# Side-chain changes in a minibinder against an alkaline-shock protein

Target sequence: MQRIANEQGDIEINEDVIASICGICAGECYGIVGMASRNVKDGIVKLLLRDNVTKGIAVKPNGDHIDIDFHIIVEYGTKISAVTDNLMHTIRYKLKEMLDLKVGTIKIFVEGVRVSY

Starting binder sequence: SGLSKKQLAMLALLWEQIEGGPLFPKLKKALKKVLKKLVAGEAEDPQKDFKELFEIFKAEAKENKRKGKFKSKEEEERADAIIEEMEKLIKEN

This is the structural model for those sequences.
């Protein structure tokens, strides 16, 4: 657990909770491989059976905000810059809406491209 | 103790399913409170919080089904699947 400043002073931050949220949000983003399934129930079960929804996600305190690294695999045939721009905007929006967290730098490392059937 | 990794993932998934729509206002309010407590390390009884969210979700989903408020069969099926998995996670803990 680490600390950031906010409106009311320093708060301890549980990075694992934030990383779990980021992992779920990223898995729902268009063009990111790994978590979505066309069968709704199978998709939910597969997501929950993953041992590590936080894989490739690092949350780092930085003053009054957090910085986040994502290591992702993108779907073949998508425009990578569109996928990464959407991920960054989605994460900033979601963390502000859900948790009132200020996000600083988001770094996205595209580790590969996958062809899915 | 706190919540398992699967329980945390379930709460994040639940937020994703409800945050953009009008169907679960009570659940959304309660879920935001619980998530903020978990992030801040301030939850006194996270398992009780998880169970309360489950009961709120079931009640609002039942009301939304009765009133025909789900916009698609897929949306309704997704809510039912999440409820079922939350129940399993409660029983496992």

The target is an alkaline-shock protein from an unclassified Candidatus Epulonipiscium, and the binder is a helical minibinder of 93 residues. The site is largely helical and nonpolar. On the target it includes a helix face bearing V17, I21, I24 and C25, a patch formed by I44, L47 and L48, and a stretch in which M98 and L99 lie among the charged K94, E97 and D100.

In the starting design, binder helix 1 reaches all three regions. Helix 2 lies against the target around V17 and L99, and helix 4 runs beside target residues V40 to L48. Each mutant is built on the working design, the best binder up to that point, and compared with it. All structures and changes in binding described here are computed predictions, and none has been measured.

## 1. E16Q and L35F

E16, on binder helix 1, touches target C25 and forms a salt bridge with target K94. L35, on helix 2, only grazes the target's I21, M98 and L99. With both mutated, predicted binding is essentially unchanged, and the starting design is retained.

Q16 gives up the salt bridge and turns to target E28, F35 settles against target V17, I21 and M98, and binder A9 leaves target I24. The gains and losses may cancel.

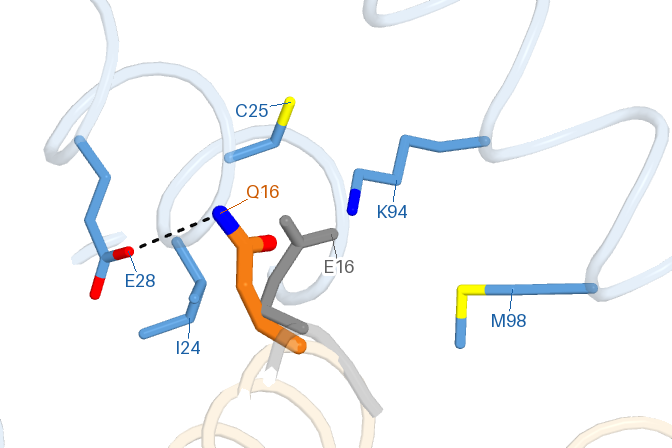
E16Q near target C25, E28 and K94, with the old side chain in gray, the new one in orange and target residues in blue. In every panel, a dashed line is a polar contact in that particular model; the discussion ignores those that don't recur across predictions.

## 2. A9E and L35F

Here L35F accompanies a glutamate in place of A9, a helix 1 residue resting on target I24. Predicted binding is weaker.

F35 makes the same contacts as before, while E9 meets target V53 instead of I24. Losing that nonpolar contact could be the cost, although neither mutation is tested alone.

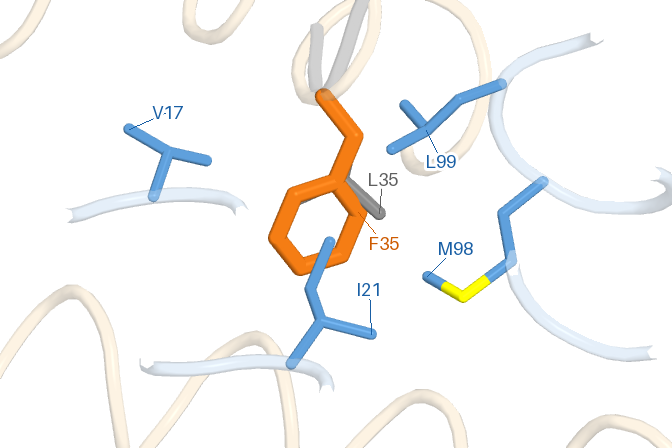
L35F among target V17, I21, M98 and L99.

## 3. L13Y

L13, on helix 1, lies against the target's I24, I44 and L47. Replacing it with tyrosine weakens predicted binding.

Y13 keeps target I44 and L47 but loses I24. A flat, rigid ring is probably less suited than leucine to bridging these two parts of the site.

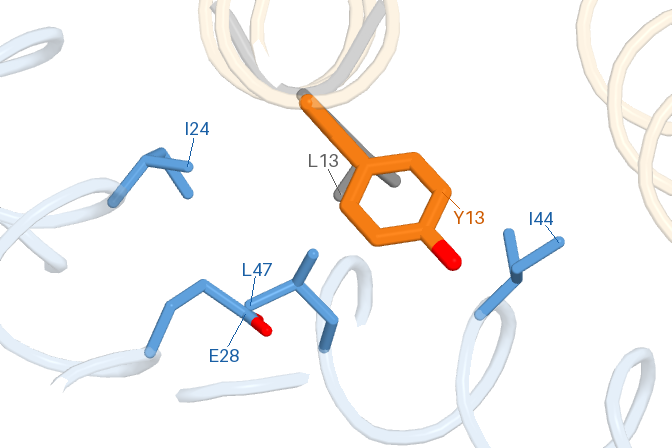
L13Y beside target I24, I44 and L47.

## 4. R78Q

On helix 4, R78 touches target V40. Glutamine here makes no appreciable difference to predicted binding and is not adopted.

Q78 holds target V40 and adds I44, while binder A9 slips off target I24. The positive charge at this position appears dispensable.

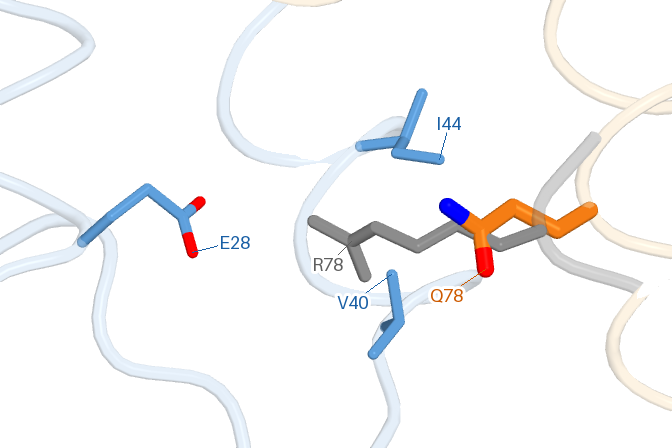
R78Q with target V40 and I44.

## 5. V39A

V39, on helix 2, nestles among target I13, V17, I18 and L99, and its backbone forms a hydrogen bond with that of target N14. The alanine mutant has weaker predicted binding.

The backbone bond survives, but of the nonpolar partners only target L99 remains. Valine's two methyl groups seem to fill a hydrophobic recess that alanine leaves partly empty.

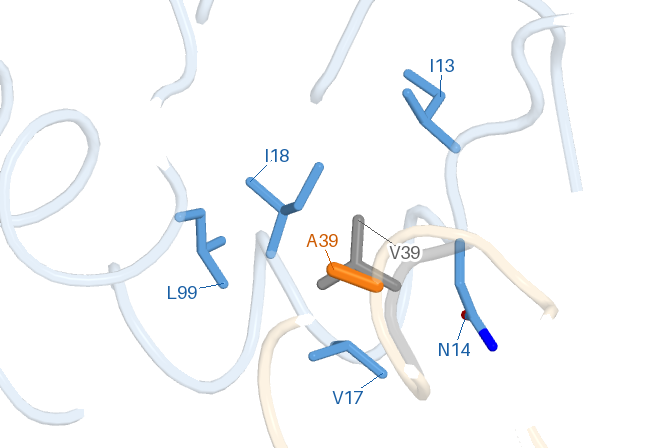
V39A among target I13, N14, V17, I18 and L99.

## 6. A12Q and V39L

A12, which sits on helix 1 against target I21 and I24, becomes glutamine, and V39, in its hydrophobic recess, becomes leucine. Predicted binding is far weaker.

The complex cannot be modelled reliably, so the new contacts are unknown. Both side chains grow at closely fitted positions, and crowding at either is plausible.

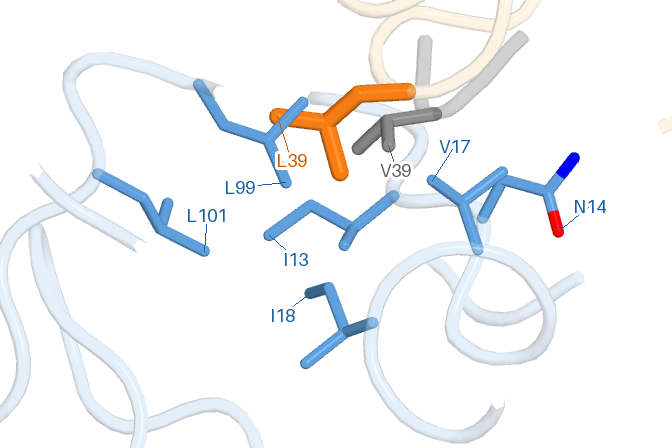
V39L with target I13, V17, I18 and L99.

## 7. L13M and E85L

Methionine replaces L13, the link between target I24, I44 and L47, and leucine replaces E85, which touches target L48 from helix 4. Together they give weaker predicted binding.

M13 reaches target I44, L47 and L48, and L85 shifts to target I44 and V45. As with tyrosine, position 13 loses target I24, a possible cause that cannot be separated from the effect of E85L.

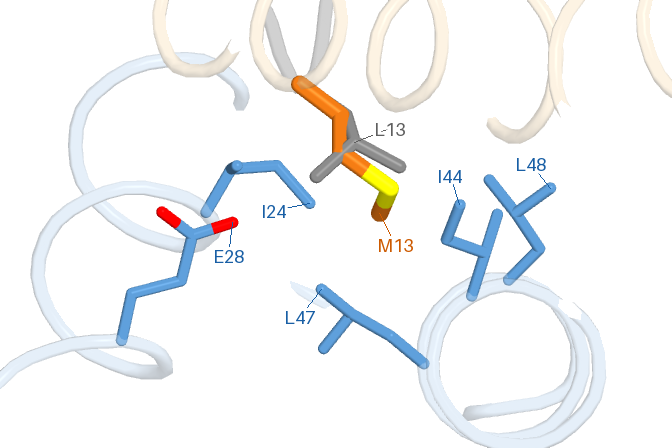
L13M beside target I24, I44, L47 and L48.

## 8. L13F

The same leucine, between target I24, I44 and L47, now becomes phenylalanine. This mutant is predicted to bind more weakly.

F13 retains only target I44 and L47, just as Y13 does. The similarity suggests that the difficulty lies in the ring's shape rather than in tyrosine's hydroxyl group.

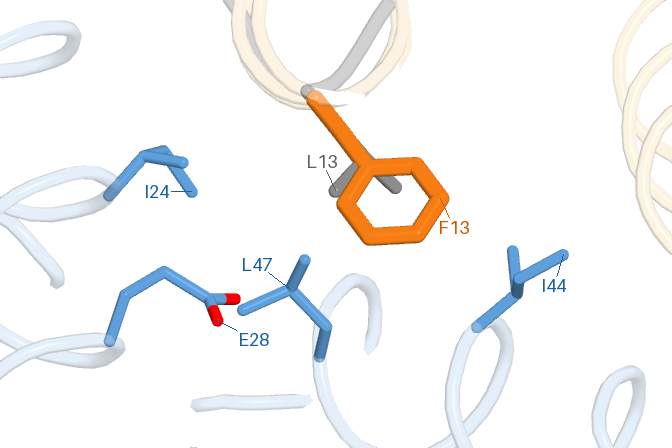
L13F beside target I24, I44 and L47.

## 9. L8V, A9E and L38A

L8 on helix 1 and L38 on helix 2 both touch target V17 and are both shortened, while A9, against target I24, becomes glutamate. Predicted binding is stronger, and this mutant becomes the working design.

V8 still touches target V17, whereas A38 hardly reaches it. E9 contacts target V53 and, unlike in mutant 2, keeps I24. Elsewhere, binder W15 gains target E97, and binder K36 now leans on target D100. Less bulk around target V17 may let the helices seat better, but no single mutation can be credited.

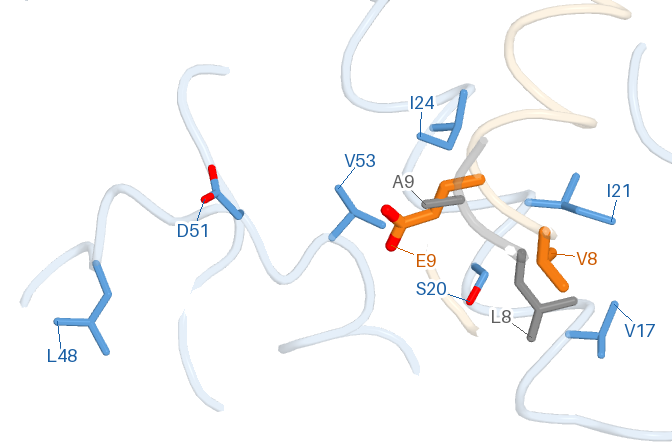
A9E and L8V with target V17, I24 and V53.

## 10. L35F, G41N and A81E

In the working design, L35 touches target M98, the loop residue G41 brushes target M1, and A81 on helix 4 has no consistent partner. Mutating all three leaves predicted binding weaker.

F35 spreads over target I21, M98 and L99, N41 forms a hydrogen bond with target N14, and E81 only skims the target around G43. Binder K32, however, loses target M98 and its salt bridge to D100. The larger ring may unsettle helix 2, although these mutations are not separated here.

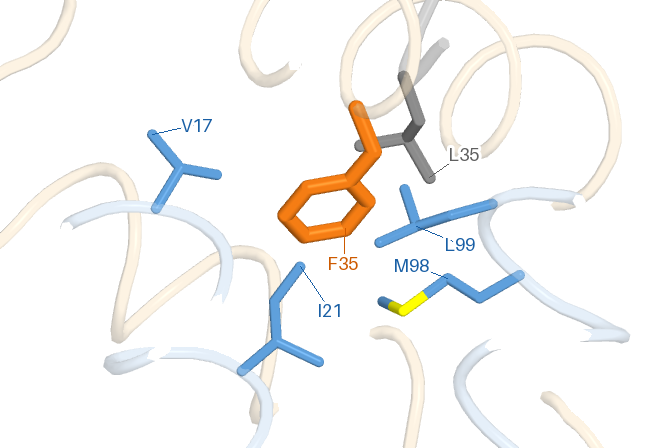
L35F near target I21, M98 and L99.

## 11. E9G, L13K and E16V

All three mutations lie on helix 1. E9 touches target I24 and V53, L13 in this model only grazes target I24 and E28, and E16 pairs with target K94. Predicted binding stays about level, so the working design stands.

G9 and V16 make only faint contact, while K13 lies against target I24, presumably through its hydrocarbon stem. That contact may offset the losses, or the salt bridge at position 16 may be worth little.

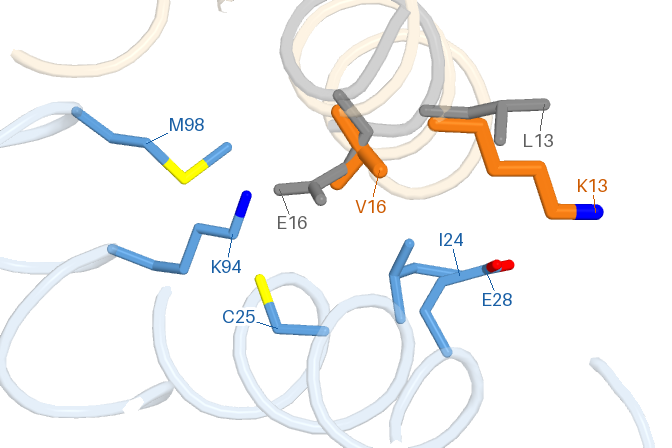
E16V and L13K with target I24, C25, E28 and K94.

## 12. E16Q and L35F

The pair from mutant 1 returns in the present working design, where E16 forms a salt bridge with target K94 and L35 touches target M98. This time predicted binding is far weaker.

Q16 touches target C25 and E28 and forms a hydrogen bond with K94, and F35 covers target I21, M98 and L99. These contacts do not explain so large a loss. The effect of the pair evidently depends on the surrounding sequence.

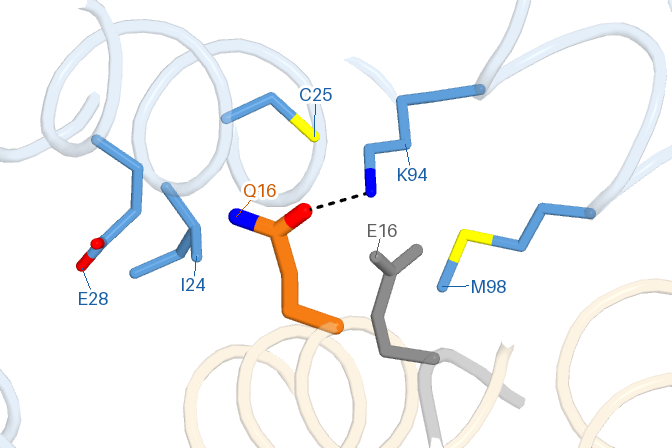
E16Q near target C25, E28 and K94.

## 13. E16L

E16, the salt-bridge partner of target K94, is changed on its own to leucine. The result is stronger predicted binding, and E16L is carried forward.

L16 lies against target I24, C25, E28 and K94. It probably covers nonpolar surface while removing a negative charge from the vicinity of target E28. Charge removal alone seems insufficient, since mutants with the polar glutamine or the shorter valine bring no gain, though they carry other mutations too.

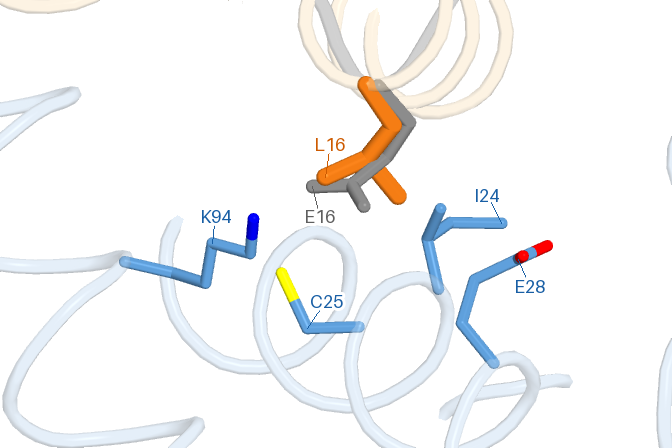
E16L with target I24, C25, E28 and K94, the old binder superimposed on the new pose.

## 14. L13V and W15V

Two helix 1 residues become valine: L13, now touching target I24, L47 and L48, and W15, which covers target E97 and M98. Predicted binding becomes much weaker.

V13 scarcely reaches the target, and V15 keeps only target M98. Some contacts form elsewhere, but binder E9, L16 and K32 lose their links to target I24, K94 and D100, respectively. Valine is probably too short at one or both positions, and its branching near the backbone also suits a helix poorly.

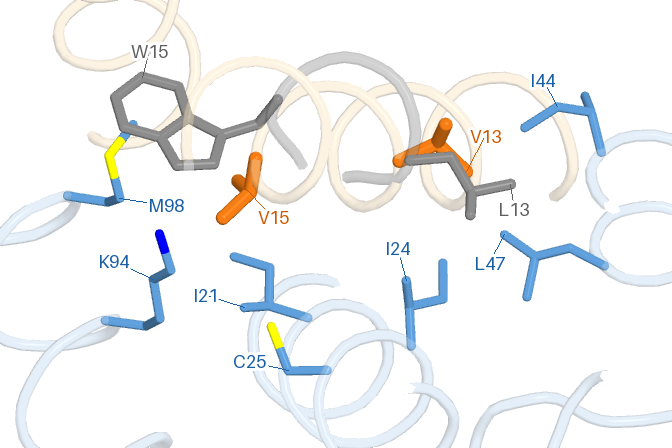
L13V and W15V with target I24, I44, L47 and M98.

## 15. G41N and A81E

In the current model, the backbone of loop residue G41 forms a hydrogen bond with target N14, and A81 on helix 4 touches target K41. With asparagine and glutamate in their places, predicted binding is stronger, and both join the working design.

N41 rests on target M1, while E81 touches target G43 and forms a hydrogen bond with the backbone of I44. A carboxylate suits the exposed amide groups at the start of a helix, although either mutation could supply the gain. Their different outcome in mutant 10 casts suspicion on L35F, with the caveat that position 16 has also changed since.

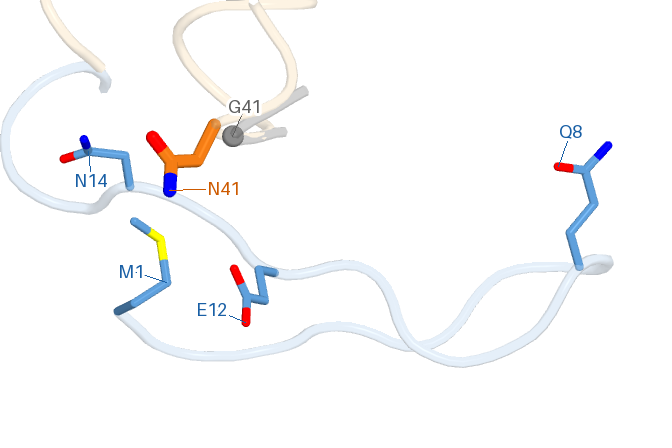
G41N near target M1, E12 and N14.

## 16. E19D, K36N and I82R

E19 on helix 1 pairs with target K94, K36 on helix 2 touches target L99 and pairs with D100, and I82 on helix 4 rests on target I44. The triple mutant shows little change in predicted binding and is set aside.

D19 preserves its salt bridge. N36 keeps target L99 and exchanges its charge pair for a hydrogen bond to the backbone of target M98, which may compensate. R82 finds no lasting partner, suggesting that the isoleucine's contact is not essential.

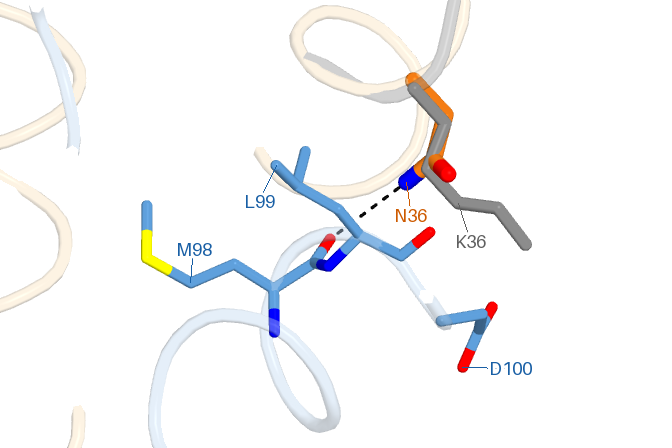
K36N beside target M98, L99 and D100.

## 17. L35E, K36I and A38T

These mutations cluster on helix 2, where L35 touches target M98, K36 engages target L99 and D100, and A38 brushes target N14 and V17. The mutant is predicted to bind far more weakly.

No dependable arrangement of the complex emerges, so any explanation is tentative. E35 would bring a charge against nonpolar surface, and I36 cannot offer the polar interactions of lysine or asparagine.

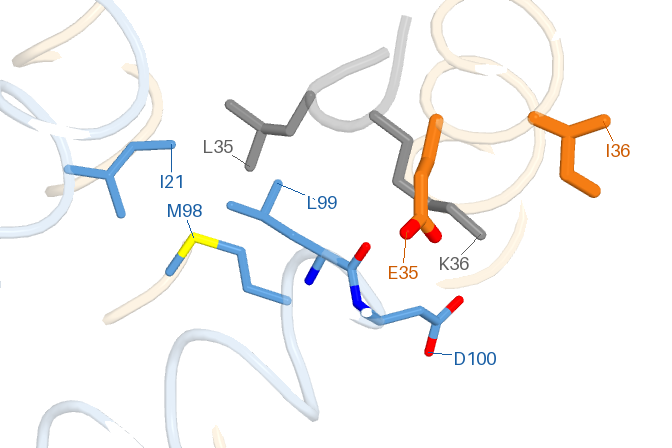
K36I and L35E near target M98, L99 and D100, the mutant superimposed on the earlier design's pose.

## 18. V39W

Tryptophan replaces V39, which sits against target V17, I18 and L99. Predicted binding is far weaker.

W39 keeps those partners, adds target I4, I13 and L101, and forms a hydrogen bond with the backbone of target L99. Meanwhile binder L35 loses target M98, and binder N41 leaves target M1. The ring's extra contacts may come at the price of crowding. Taken with the alanine and leucine mutants, this points to a recess sized for valine.

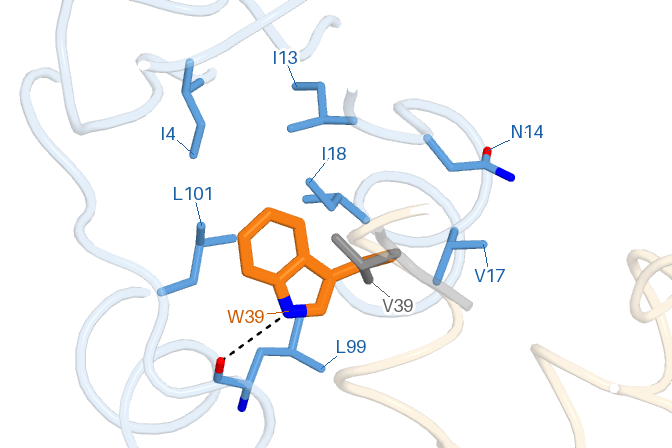
V39W among target I4, I13, V17, I18, L99 and L101.

## 19. K36E, E42D and E85M

K36 touches target L99 and pairs with D100, the loop residue E42 has no regular partner, and E85 touches target V45. Mutating the three produces much weaker predicted binding.

E36 keeps target L99 but loses the salt bridge, D42 stays free, and M85 adds target L48. Binder W15 also loses target E97. Because neutral asparagine is tolerated at position 36, repulsion between E36 and target D100 is a likely cause, though it is not isolated.

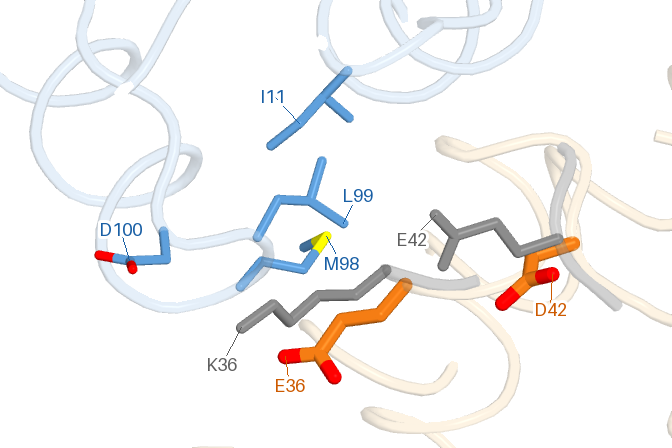
K36E and E42D with target M98, L99 and D100.

## The resulting design and what the target favors

The best design is mutant 15, which carries L8V, A9E, E16L, L38A, G41N and A81E. Its predicted binding is far stronger than that of the starting design, and its interface is modelled with confidence.

Final binder sequence: SGLSKKQVEMLALLWLQIEGGPLFPKLKKALKKVLKKAVANEAEDPQKDFKELFEIFKAEAKENKRKGKFKSKEEEERADEIIEEMEKLIKEN

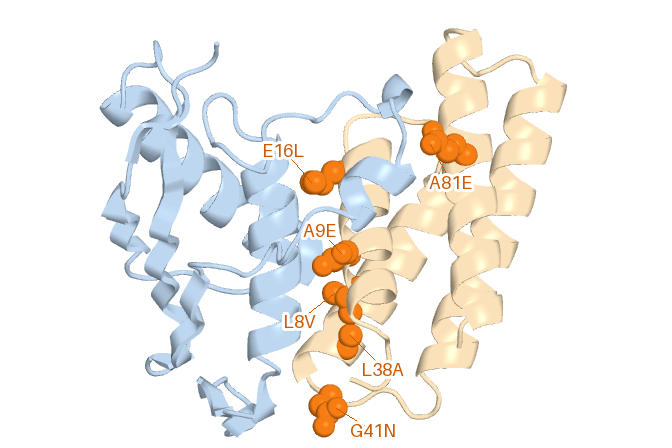
The whole final complex, with the target in pale blue, the binder in pale orange and side chains that differ from the start as orange spheres.

The predictions favor a nonpolar core of closely matched size. On binder helix 1, this means a small A12 against target I21 and I24, leucines at 13 and 16 that both reach target I24, and probably a large W15 over target M98. On helix 2, it means L35 against target M98 and valine at 39 among target V17, I18 and L99. Smaller residues at binder positions 8 and 38 are favored in combination with E9.

Around this core, the predictions favor complementary polar groups: an acid at binder position 19 for target K94, lysines at 32 and 36 near target D100, and N41 together with E81 at the edges. Asparagine appears acceptable at 36, and positions 78 and 82 seem tolerant. The predictions argue against aromatic rings at binder position 13 and against shrinking or enlarging V39. On the less direct evidence of combined mutations, they also disfavor a bulkier residue at 12, valines at 13 and 15, phenylalanine or glutamate at 35, and a negative charge at 36 facing target D100.